# Shaping an antibody interface against a Cro/CI family regulator

The target is a Cro/CI family transcriptional regulator from Betaproteobacteria, possibly one domain of a larger modular protein. Its site combines helical surface with adjoining loops, and the binder is an antibody Fv.

Target sequence: MVRSHLVELMRRHYLKATELARLANVNRSTVAALTRDRATRVDLSALERICTVLGCGLGDLLEIVPDEPRQNDNPPTARAT

Starting Fv: VH: EVQLQQSGAELVRPGALVKLSCKASGFTLKNYPIHWVKQRPEQGLEWIGWIFAELDIIIYDPRFRGKASITADTSSNTAYLQLSSLTSEDAAVYYCATNDTFRGNSLTYWGQGTTLTVSA VL: DIQMTQSPSSLFASLGGKVTITCKASQDFSHYLAWFQHKPGKGPRLLIHYVSKLQPGIPSRFSGSGSGRDYSFSISNLEPEDIATYYCLQGSYRGTFGGGTKLEIK

Computed backbone of the complex, before any changes:
């Protein structure tokens, strides 16, 4: 799945979502979807604008992560070895 | 070679308007953030704002809203800083600066500065 | 706005010595923290970006470190050309300079 780091980036910039949308000239709904990690489609122009305001690369904003958390949090060394 | 060449010194009257220029060479200005910085001898450096002309993104420090207007002319590869309603507080050296990449906020390259004097 | 408190405002040191300058942010911010050297009659010169990354051509006797709100800049093996005013910059979408540190060497 694709994870968005927008909440972290906005916090580090001391920047609210409404102000980011205004400065980047992107829809507030696009910013909101990225803050919720629920965006399935995003306009490439919107990503470029957001990254430009934040001074970051696209890879700083978006990351590919596993779809599920680790299914068993017990370390293997506690059981077998 | 990346260079920023700023316009020459200005002597202006209080209440006047002045437009300072920053001409880029060695890169395409619209594809990089262009920053403006004010320097008064006893006040240090003050960040004014920046423009990313390709996307029409312009960001100002709130202290300079209404005082400063940042623009760019992509056909001449030149950024501008316009200062209005000039007072003695506006007398300073003004720098333009840019990053060596369009990512990050490191201000790698600087112009030589333009001295603005405001006198009655 | 994020304020940057730079300390000290002026500093005396000996040739060959070491100095440390600090910048403290009023709040946590992005990792874009830079250090500049400024000499009269010239534009500022970038020394260090992204907290600790040395610019090409800058001697390794310059260094930077820090995280969160607290950042440090050091010059070791001081040379006469190091006489200058030094500034930190927090480079969020709206930048903020520290108040500067005037370095004198004697």
């Amino acid at each position: 799945m694709v994870r968005s780091h927008l909440v972290e980036l906005m916090r580090r910039h001391y920047l609210k979502a409404t102000e980011l949308a205004r400065l980047a000239n992107v829809n507030r709904s696009t910013v909101a979807a990225l803050t919720r990690d629920r965006a399935t489609r995003v306009d490439l122009s919107a990503l470029e604008r957001i990254c430009t305001v934040l001074g970051c690369g696209l890879g700083d904003l978006l990351e590919i992560v596993p779809d599920e958390p680790r299914q068993n949090d017990n370390p293997p060394t506690a059981r077998a070895t | 070679e990346v260079q920023l060449q700023q316009s020459g010194a200005e002597l202006v009257r209080p209440g006047a308007l002045v437009k300072l220029s920053c001409k880029a060479s060695g890169f395409t200005l619209k594809n990089y953030p262009i920053h403006w910085v004010k320097q008064r001898p006893e006040q240090g450096l003050e960040w004014i704002g920046w423009i990313f002309a390709e996307l029409d993104i312009i960001i100002y420090d709130p202290r300079f809203r209404g005082k400063a207007s940042i623009t760019a002319d992509t056909s001449s590869n030149t950024a501008y800083l316009q200062l209005s309603s000039l007072t003695s507080e506006d007398a300073a050296v003004y720098y333009c600066a840019t990053n060596d990449t369009f990512r990050g906020n490191s201000l790698t390259y600087w112009g030589q500065g333009t001295t603005l004097t405001v006198s009655a | 706005d994020i304020q940057m408190t730079q300390s000290p405002s002026s500093l005396f040191a000996s040739l060959g010595g070491k100095v440390t300058i600090t910048c403290k942010a009023s709040q946590d911010f992005s990792h874009y923290l830079a250090w500049f050297q400024h000499k009269p009659g010239k534009g500022p010169r970038l020394l260090i970006h992204y907290v600790s990354k040395l610019q090409p051509g800058i001697p390794s006797r310059f260094s930077g470190s820090g995280s969160g709100r607290d950042y440090s800049f050091s010059i070791s093996n001081l040379e006469p050309e190091d006489i200058a005013t030094y500034y930190c910059l927090q480079g969020s979408y709206r930048g903020t300079f520290g108040g500067g540190t005037k370095l004198e060497i004697k």

Antibody residues carry the prefix H: (heavy) or L: (light), and target residues have none. Numbering is sequential along each chain. All structures and outcomes here come from computer prediction, and none is measured in the laboratory.

In the starting model, CDR-H2 lies against the helical residues E48, R49, T52 and V53 and reaches L23. CDR-H3 meets the loop at G55 and C56, while the light chain covers R12 through L15. Each variant is built on the best design so far, the incumbent, and compared with it.

## The T52 helix and the H13 edge

Variant 1 combines H:P33->Y, H:F52->Y, H:F102->S and L:S92->L. Beforehand, H:F52 rests on T52 and L:S92 on H13, while H:P33 and H:F102 have no lasting contact. The variant is predicted to bind better and becomes the incumbent, with all four replacements carried forward. H:Y33 now lies against T52 and hydrogen-bonds to its backbone, H:Y52 stays on T52, and H:S102 grazes G55. The longer L:L92 spans H13 and G55. Fuller enclosure of T52 is a plausible reason, though no replacement can be credited alone.

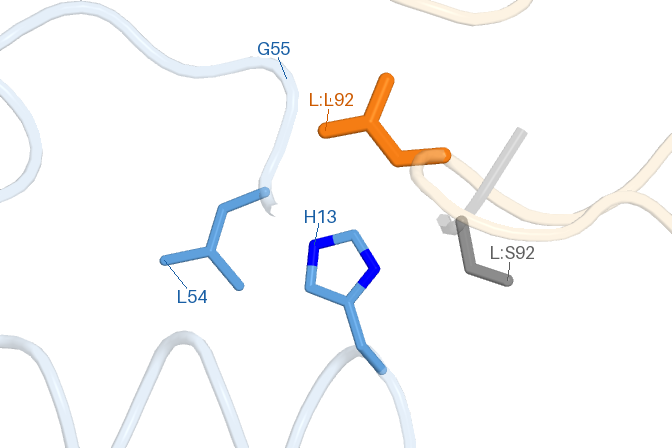
L:S92->L beside H13, L54 and G55, with the old side chain gray, the new one orange and target residues blue. Each close-up shows one of several predicted models, with close polar atoms joined by dashes; only those that persist from model to model count as bonds in the text.

Variant 2 makes H:Y52->F, H:L55->I, L:Y32->I and L:R94->L. H:Y52 touches T52, and H:L55 lies across E48, R49 and T52 with a backbone hydrogen bond to R49. Neither light-chain residue has a regular partner. The set is predicted to impair binding. Both heavy-chain positions keep their contacts, L:I32 brushes H13 and L:L94 stays unengaged, but L:Y93 loses V53. That lost nonpolar contact may matter, although its cause is unclear.

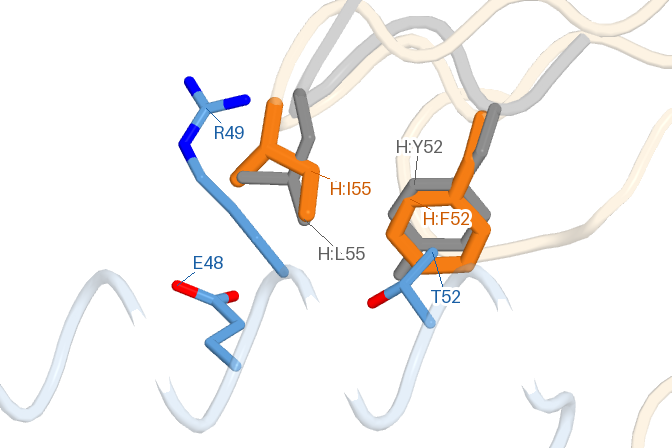
H:L55->I and H:Y52->F beside E48, R49 and T52.

Variant 3 pairs H:I57->L with L:F29->W. H:I57, in CDR-H2, sits against R49, T52 and V53, whereas L:F29, in CDR-L1, makes no consistent contact. This variant is predicted to bind worse. H:L57 trades V53 for A24, and L:W29 reaches H13. Isoleucine branches closer to the backbone than leucine and may fit better beside V53, but the tryptophan could also be responsible.

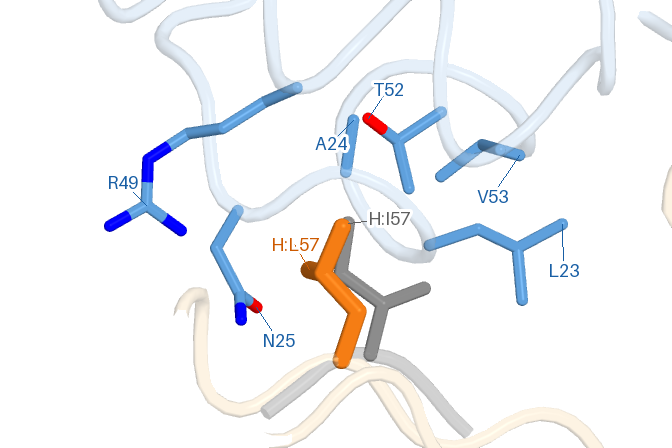
H:I57->L among L23, A24, N25, R49, T52 and V53.

Variant 4 combines H:I57->G with L:D28->R, L:F29->Y and L:Y32->W. Of the old residues, H:I57 covers R49, T52 and V53, L:D28 skims Y14, and the others have no stable partner. The combination is predicted to bind far worse, and the model cannot place it reliably. Glycine removes a nonpolar side chain from the helix face while CDR-L1 gains bulk, and either could disturb the fit.

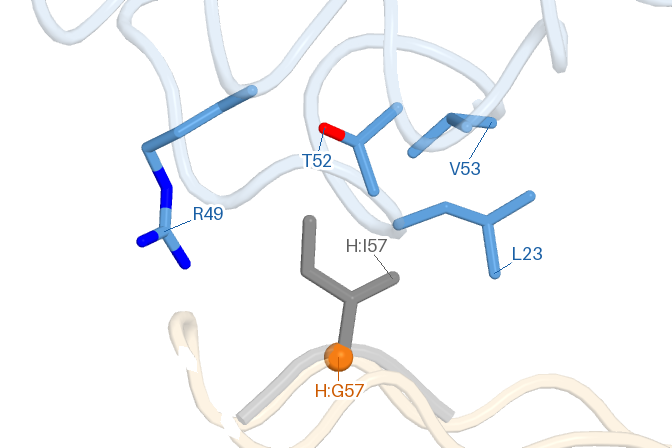
H:I57->G laid onto the incumbent's pose, near L23, R49, T52 and V53.

## CDR-L3 and CDR-H2

Variant 5, still built on variant 1, makes the single replacement L:Y93->V. This CDR-L3 tyrosine touches H13, L15, L23 and V53. The replacement is predicted to improve binding, and variant 5 becomes the incumbent. Valine keeps H13, L15 and V53 and exchanges L23 for L54. Elsewhere, H:R103 gains a hydrogen bond to T52, and L:R94 forms a salt bridge with E19. A compact side chain probably seats better in this largely nonpolar patch, letting other residues reach their partners.

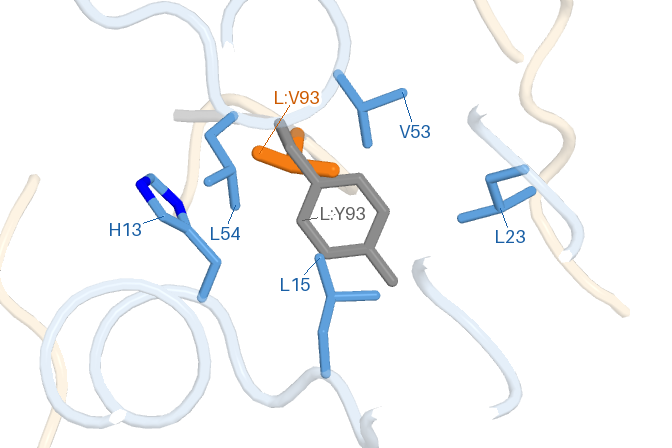
L:Y93->V among H13, L15, L23, V53 and L54.

Variant 6 introduces H:Y33->T, H:Y52->F, H:L55->F and L:F29->Y. In the incumbent, both tyrosines touch T52, H:L55 spans E48, R49 and T52, and L:F29 now meets Y14 through packing and a backbone hydrogen bond. These replacements are predicted to impair binding greatly. The new phenylalanines preserve the old contacts, but H:T33 and L:Y29 disengage. Those losses seem to outweigh a new salt bridge between H:R103 and E48.

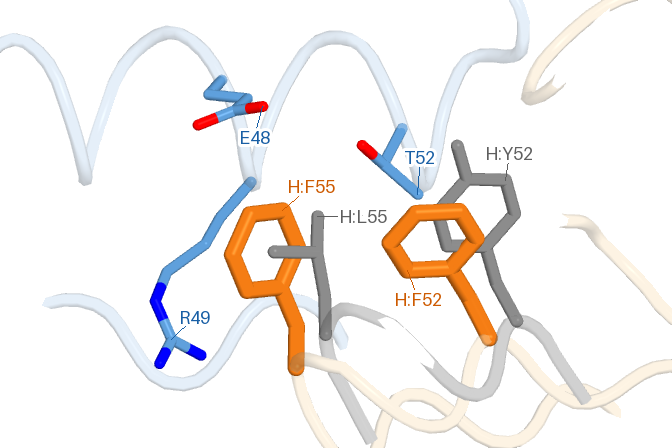
H:L55->F and H:Y52->F beside E48, R49 and T52.

Variant 7 makes only H:L55->D, at the leucine lying across E48, R49 and T52. It is predicted to bind far worse, with no dependable pose. Although aspartate might seem a partner for R49, it would also sit near the negative E48. Charged residues have nonpolar stems, and leucine probably covers these in a way that a short carboxylate cannot.

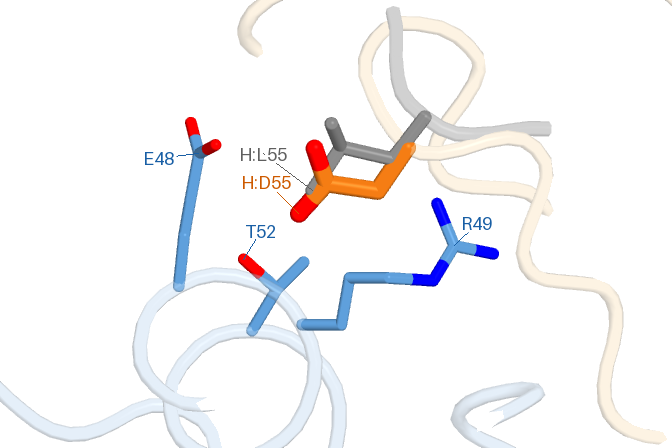
H:L55->D beside E48, R49 and T52.

Variant 8 couples H:L55->A, at the same leucine, with L:Q27->D, at a glutamine resting on Y14. The pair is predicted to impair binding severely. Alanine keeps the backbone hydrogen bond to R49 but loses the side-chain packing, and H:R103 releases T52. L:D27 stays on Y14 and adds a hydrogen bond to it. The contacts suggest that the backbone bond cannot stand in for leucine's bulk, though a cost from the aspartate is not excluded.

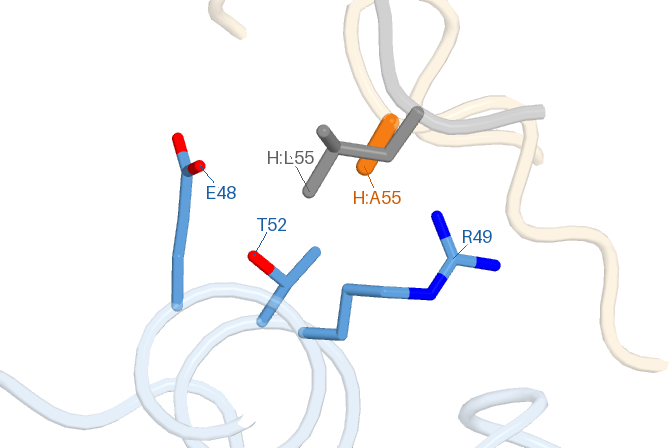
H:L55->A beside E48, R49 and T52.

Variant 9 carries H:I59->F and L:S30->G. H:I59 touches L23, while L:S30 has no persistent contact in the incumbent. The variant is predicted to bind worse. Phenylalanine still meets L23 and glycine just reaches R12, but the bond from H:R103 to T52 disappears. The larger ring or a more flexible CDR-L1 may shift the fit, and the contacts do not distinguish between them.

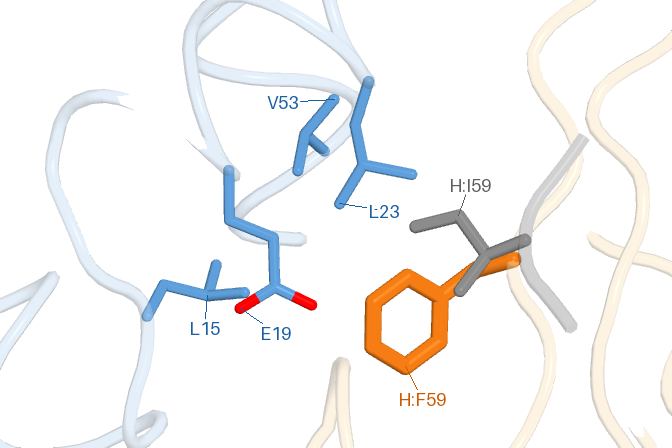
H:I59->F near L15, E19, L23 and V53.

Variant 10 isolates L:R94->L, at the arginine paired with E19. This replacement is predicted to impair binding. Leucine finds no regular partner, and H:R103 loses its bond to T52, although L:L92 gains contact with G55. The likely cost is the salt bridge, since a shorter, neutral side chain cannot answer the glutamate's charge.

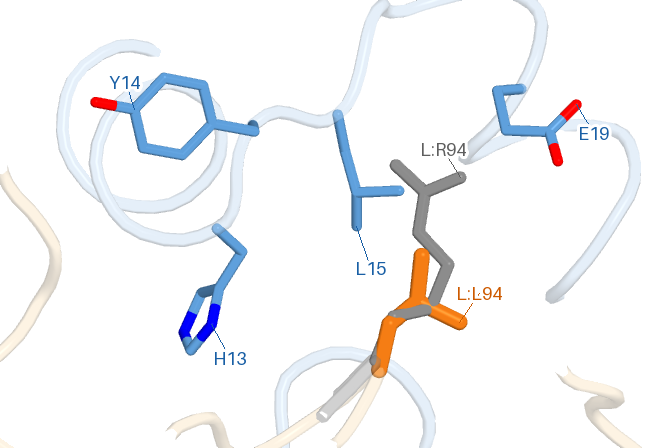
L:R94->L near H13, Y14, L15 and E19.

## The heavy-chain loops around T52

Variant 11 applies H:Y52->L to the incumbent, which remains variant 5. The tyrosine ring lies against T52. The variant is predicted to bind far worse and has no trustworthy pose. Because leucine is also hydrophobic, nonpolar character alone appears insufficient here. The broad, flat face of the ring may be what fits against the threonine.

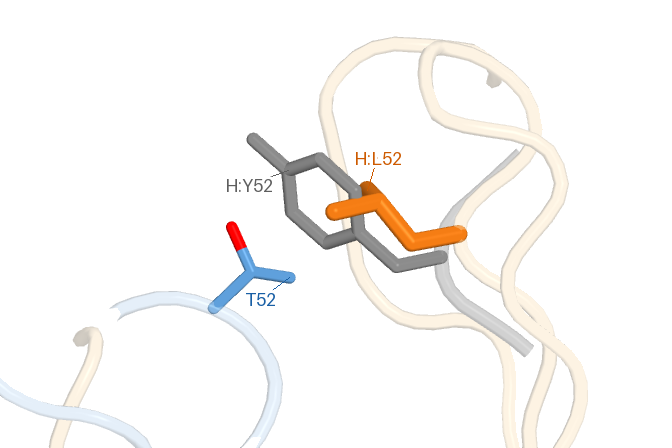
H:Y52->L beside T52.

Variant 12 makes H:Y33->A in CDR-H1, where tyrosine both covers T52 and hydrogen-bonds to its backbone. The replacement is predicted to impair binding greatly. Alanine makes no lasting contact and H:R103 lets go of T52, while H:I59 picks up V53. This single change ties the loss to H:Y33, whose ring probably supplies packing while holding its hydroxyl within reach of the target backbone.

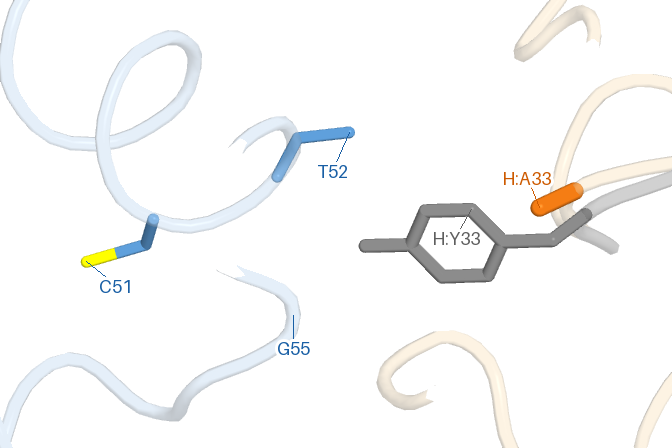
H:Y33->A near C51, T52 and G55.

Variant 13 combines H:Y52->W, H:I59->R, L:V93->L and L:R94->I. The old heavy-chain residues touch T52 and L23 respectively. L:V93 sits among H13, L15, V53 and L54, and L:R94 pairs with E19. The variant is predicted to bind far worse, and its placement is too uncertain to assign contacts. Possible causes include crowding by the larger side chains, a charge beside the nonpolar L23, and removal of the salt bridge.

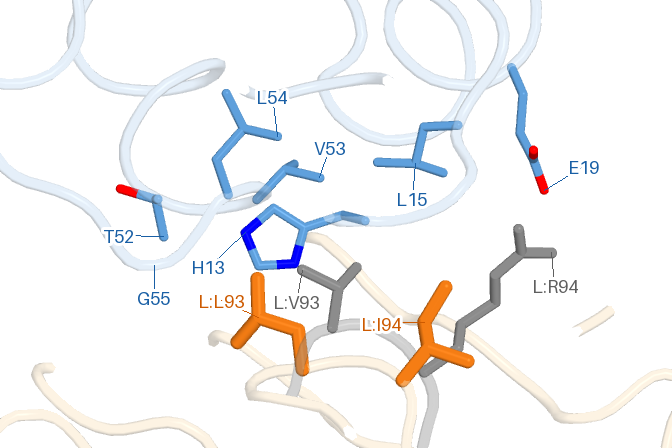
L:V93->L and L:R94->I laid onto the incumbent's pose, near H13, L15, E19, V53 and L54.

Variant 14 changes both tyrosines on T52, through H:Y33->N and H:Y52->S. Together these are predicted to impair binding severely, and no reliable complex emerges. Asparagine and serine can form hydrogen bonds, but they presumably lack the reach and surface of the rings.

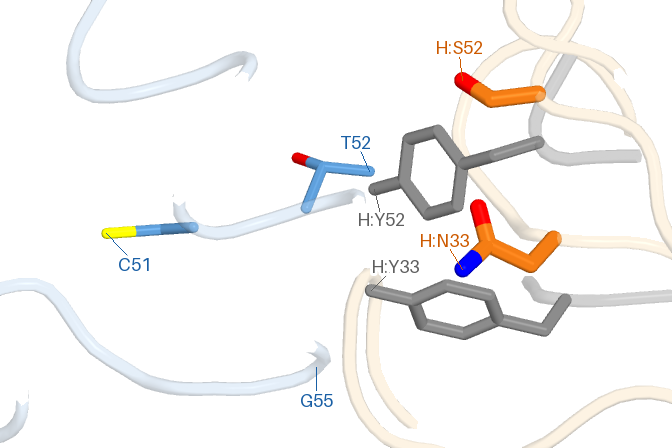
H:Y33->N and H:Y52->S near C51, T52 and G55.

Variant 15 joins H:Y33->L to L:H31->Y. H:Y33 engages T52 and its backbone, whereas L:H31 has no consistent contact in the incumbent. The variant is predicted to bind far worse and cannot be positioned with confidence. Leucine offers neither ring nor hydroxyl, which fits the alanine result, although the light-chain replacement may contribute.

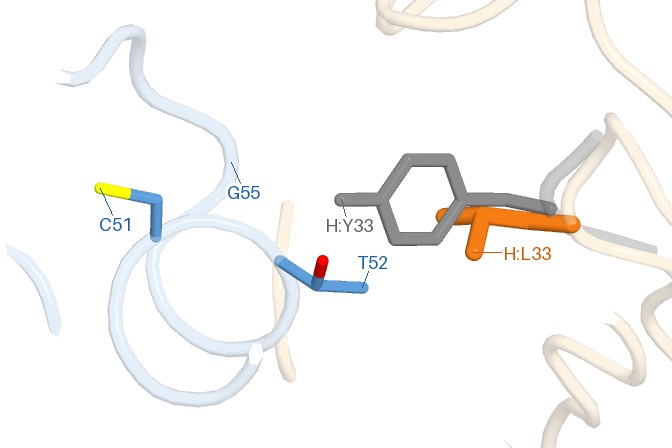
H:Y33->L near C51, T52 and G55.

Variant 16 contains H:Y52->S, H:I57->Y, H:R103->Q and L:H31->Y. The old heavy-chain residues all meet T52, with H:I57 also on R49 and V53, while L:H31 is unengaged. The set is predicted to impair binding greatly, leaving the pose unresolved. Removing one ring and inserting another nearby may spoil the surface that fits the helix, but the effects cannot be separated.

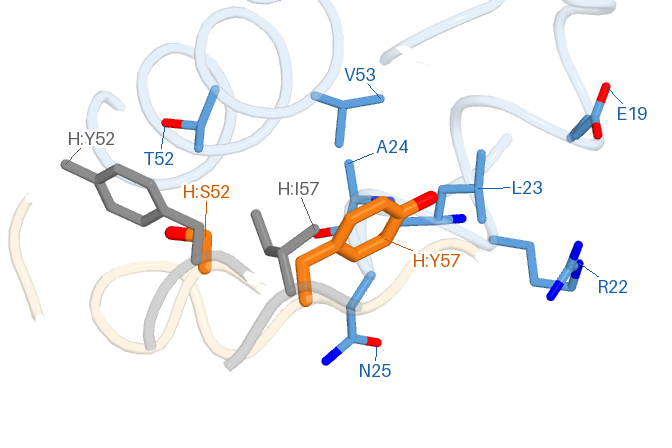
H:I57->Y and H:Y52->S laid onto the incumbent's pose, near R22, L23, A24, T52 and V53.

Variant 17 makes H:Y33->R, H:I57->F, H:I58->A and L:F29->W. H:Y33 and H:I57 hold the T52 helix, H:I58 lightly brushes L23, and L:F29 engages Y14. It is predicted to bind far worse, again without a credible pose. Loss of H:Y33 could account for this, and the added aromatic bulk may compound it.

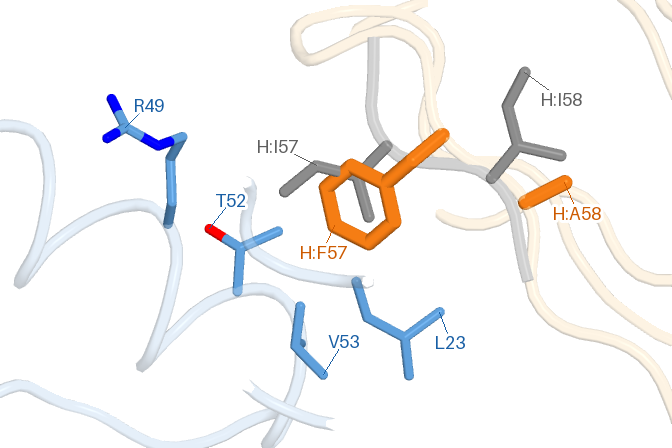
H:I57->F and H:I58->A near L23, R49, T52 and V53.

## CDR-H3 and CDR-L1

Variant 18 pairs H:N105->K with L:F29->I. H:N105, in CDR-H3, only grazes G55, while L:F29 rests on Y14 and makes a backbone hydrogen bond to it. The variant is predicted to bind better and becomes the incumbent. Lysine hydrogen-bonds to the backbone of V53. L:I29 has no regular contact, but L:L92 now meets Y14. Lysine's length may bring its amine to an exposed carbonyl near the end of the helix, a favorable setting for positive charge, though neither replacement is tested alone.

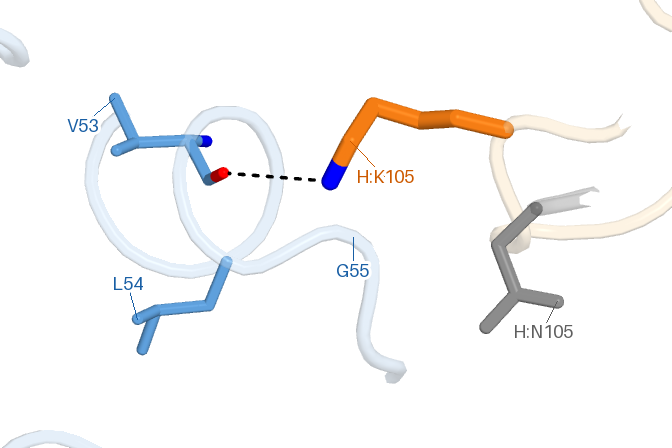
H:N105->K beside V53, L54 and G55.

## The whole interface

Variant 18 is the best design overall and is predicted to bind far better than the starting Fv. It carries H:P33->Y, H:F52->Y, H:F102->S, H:N105->K, L:F29->I, L:S92->L and L:Y93->V, and its interface is modelled with confidence.

Final Fv: VH: EVQLQQSGAELVRPGALVKLSCKASGFTLKNYYIHWVKQRPEQGLEWIGWIYAELDIIIYDPRFRGKASITADTSSNTAYLQLSSLTSEDAAVYYCATNDTSRGKSLTYWGQGTTLTVSA VL: DIQMTQSPSSLFASLGGKVTITCKASQDISHYLAWFQHKPGKGPRLLIHYVSKLQPGIPSRFSGSGSGRDYSFSISNLEPEDIATYYCLQGLVRGTFGGGTKLEIK

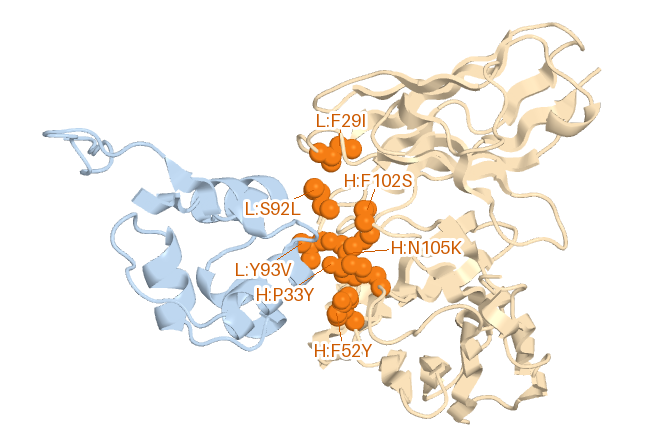
The final complex, with the target pale blue, the binder pale orange and side chains that differ from the start as orange spheres.

The predictions favor a binder that closely surrounds T52. Single replacements give the firmest support to three residues there: H:Y33 for its ring and its bond to the target backbone, H:Y52 for its aromatic face, and H:L55 for nonpolar cover across E48, R49 and T52. On the light chain, they favor the compact L:V93 in the patch beside V53 and L54, together with the positive L:R94 facing E19.

Evidence from combined replacements is less direct. It favors keeping the branched aliphatic H:I57 and H:I59 against the helices, and it is consistent with a benefit from the nonpolar L:L92 and from the long H:K105 reaching the V53 backbone.

The predictions argue against small or nonaromatic replacements for H:Y33 and H:Y52, an acidic or very short side chain in place of H:L55, and removing the charge that pairs with E19. They also give no support to aromatic bulk in place of H:L55, H:I57 or H:I59, where medium-sized aliphatic side chains appear to match this target best.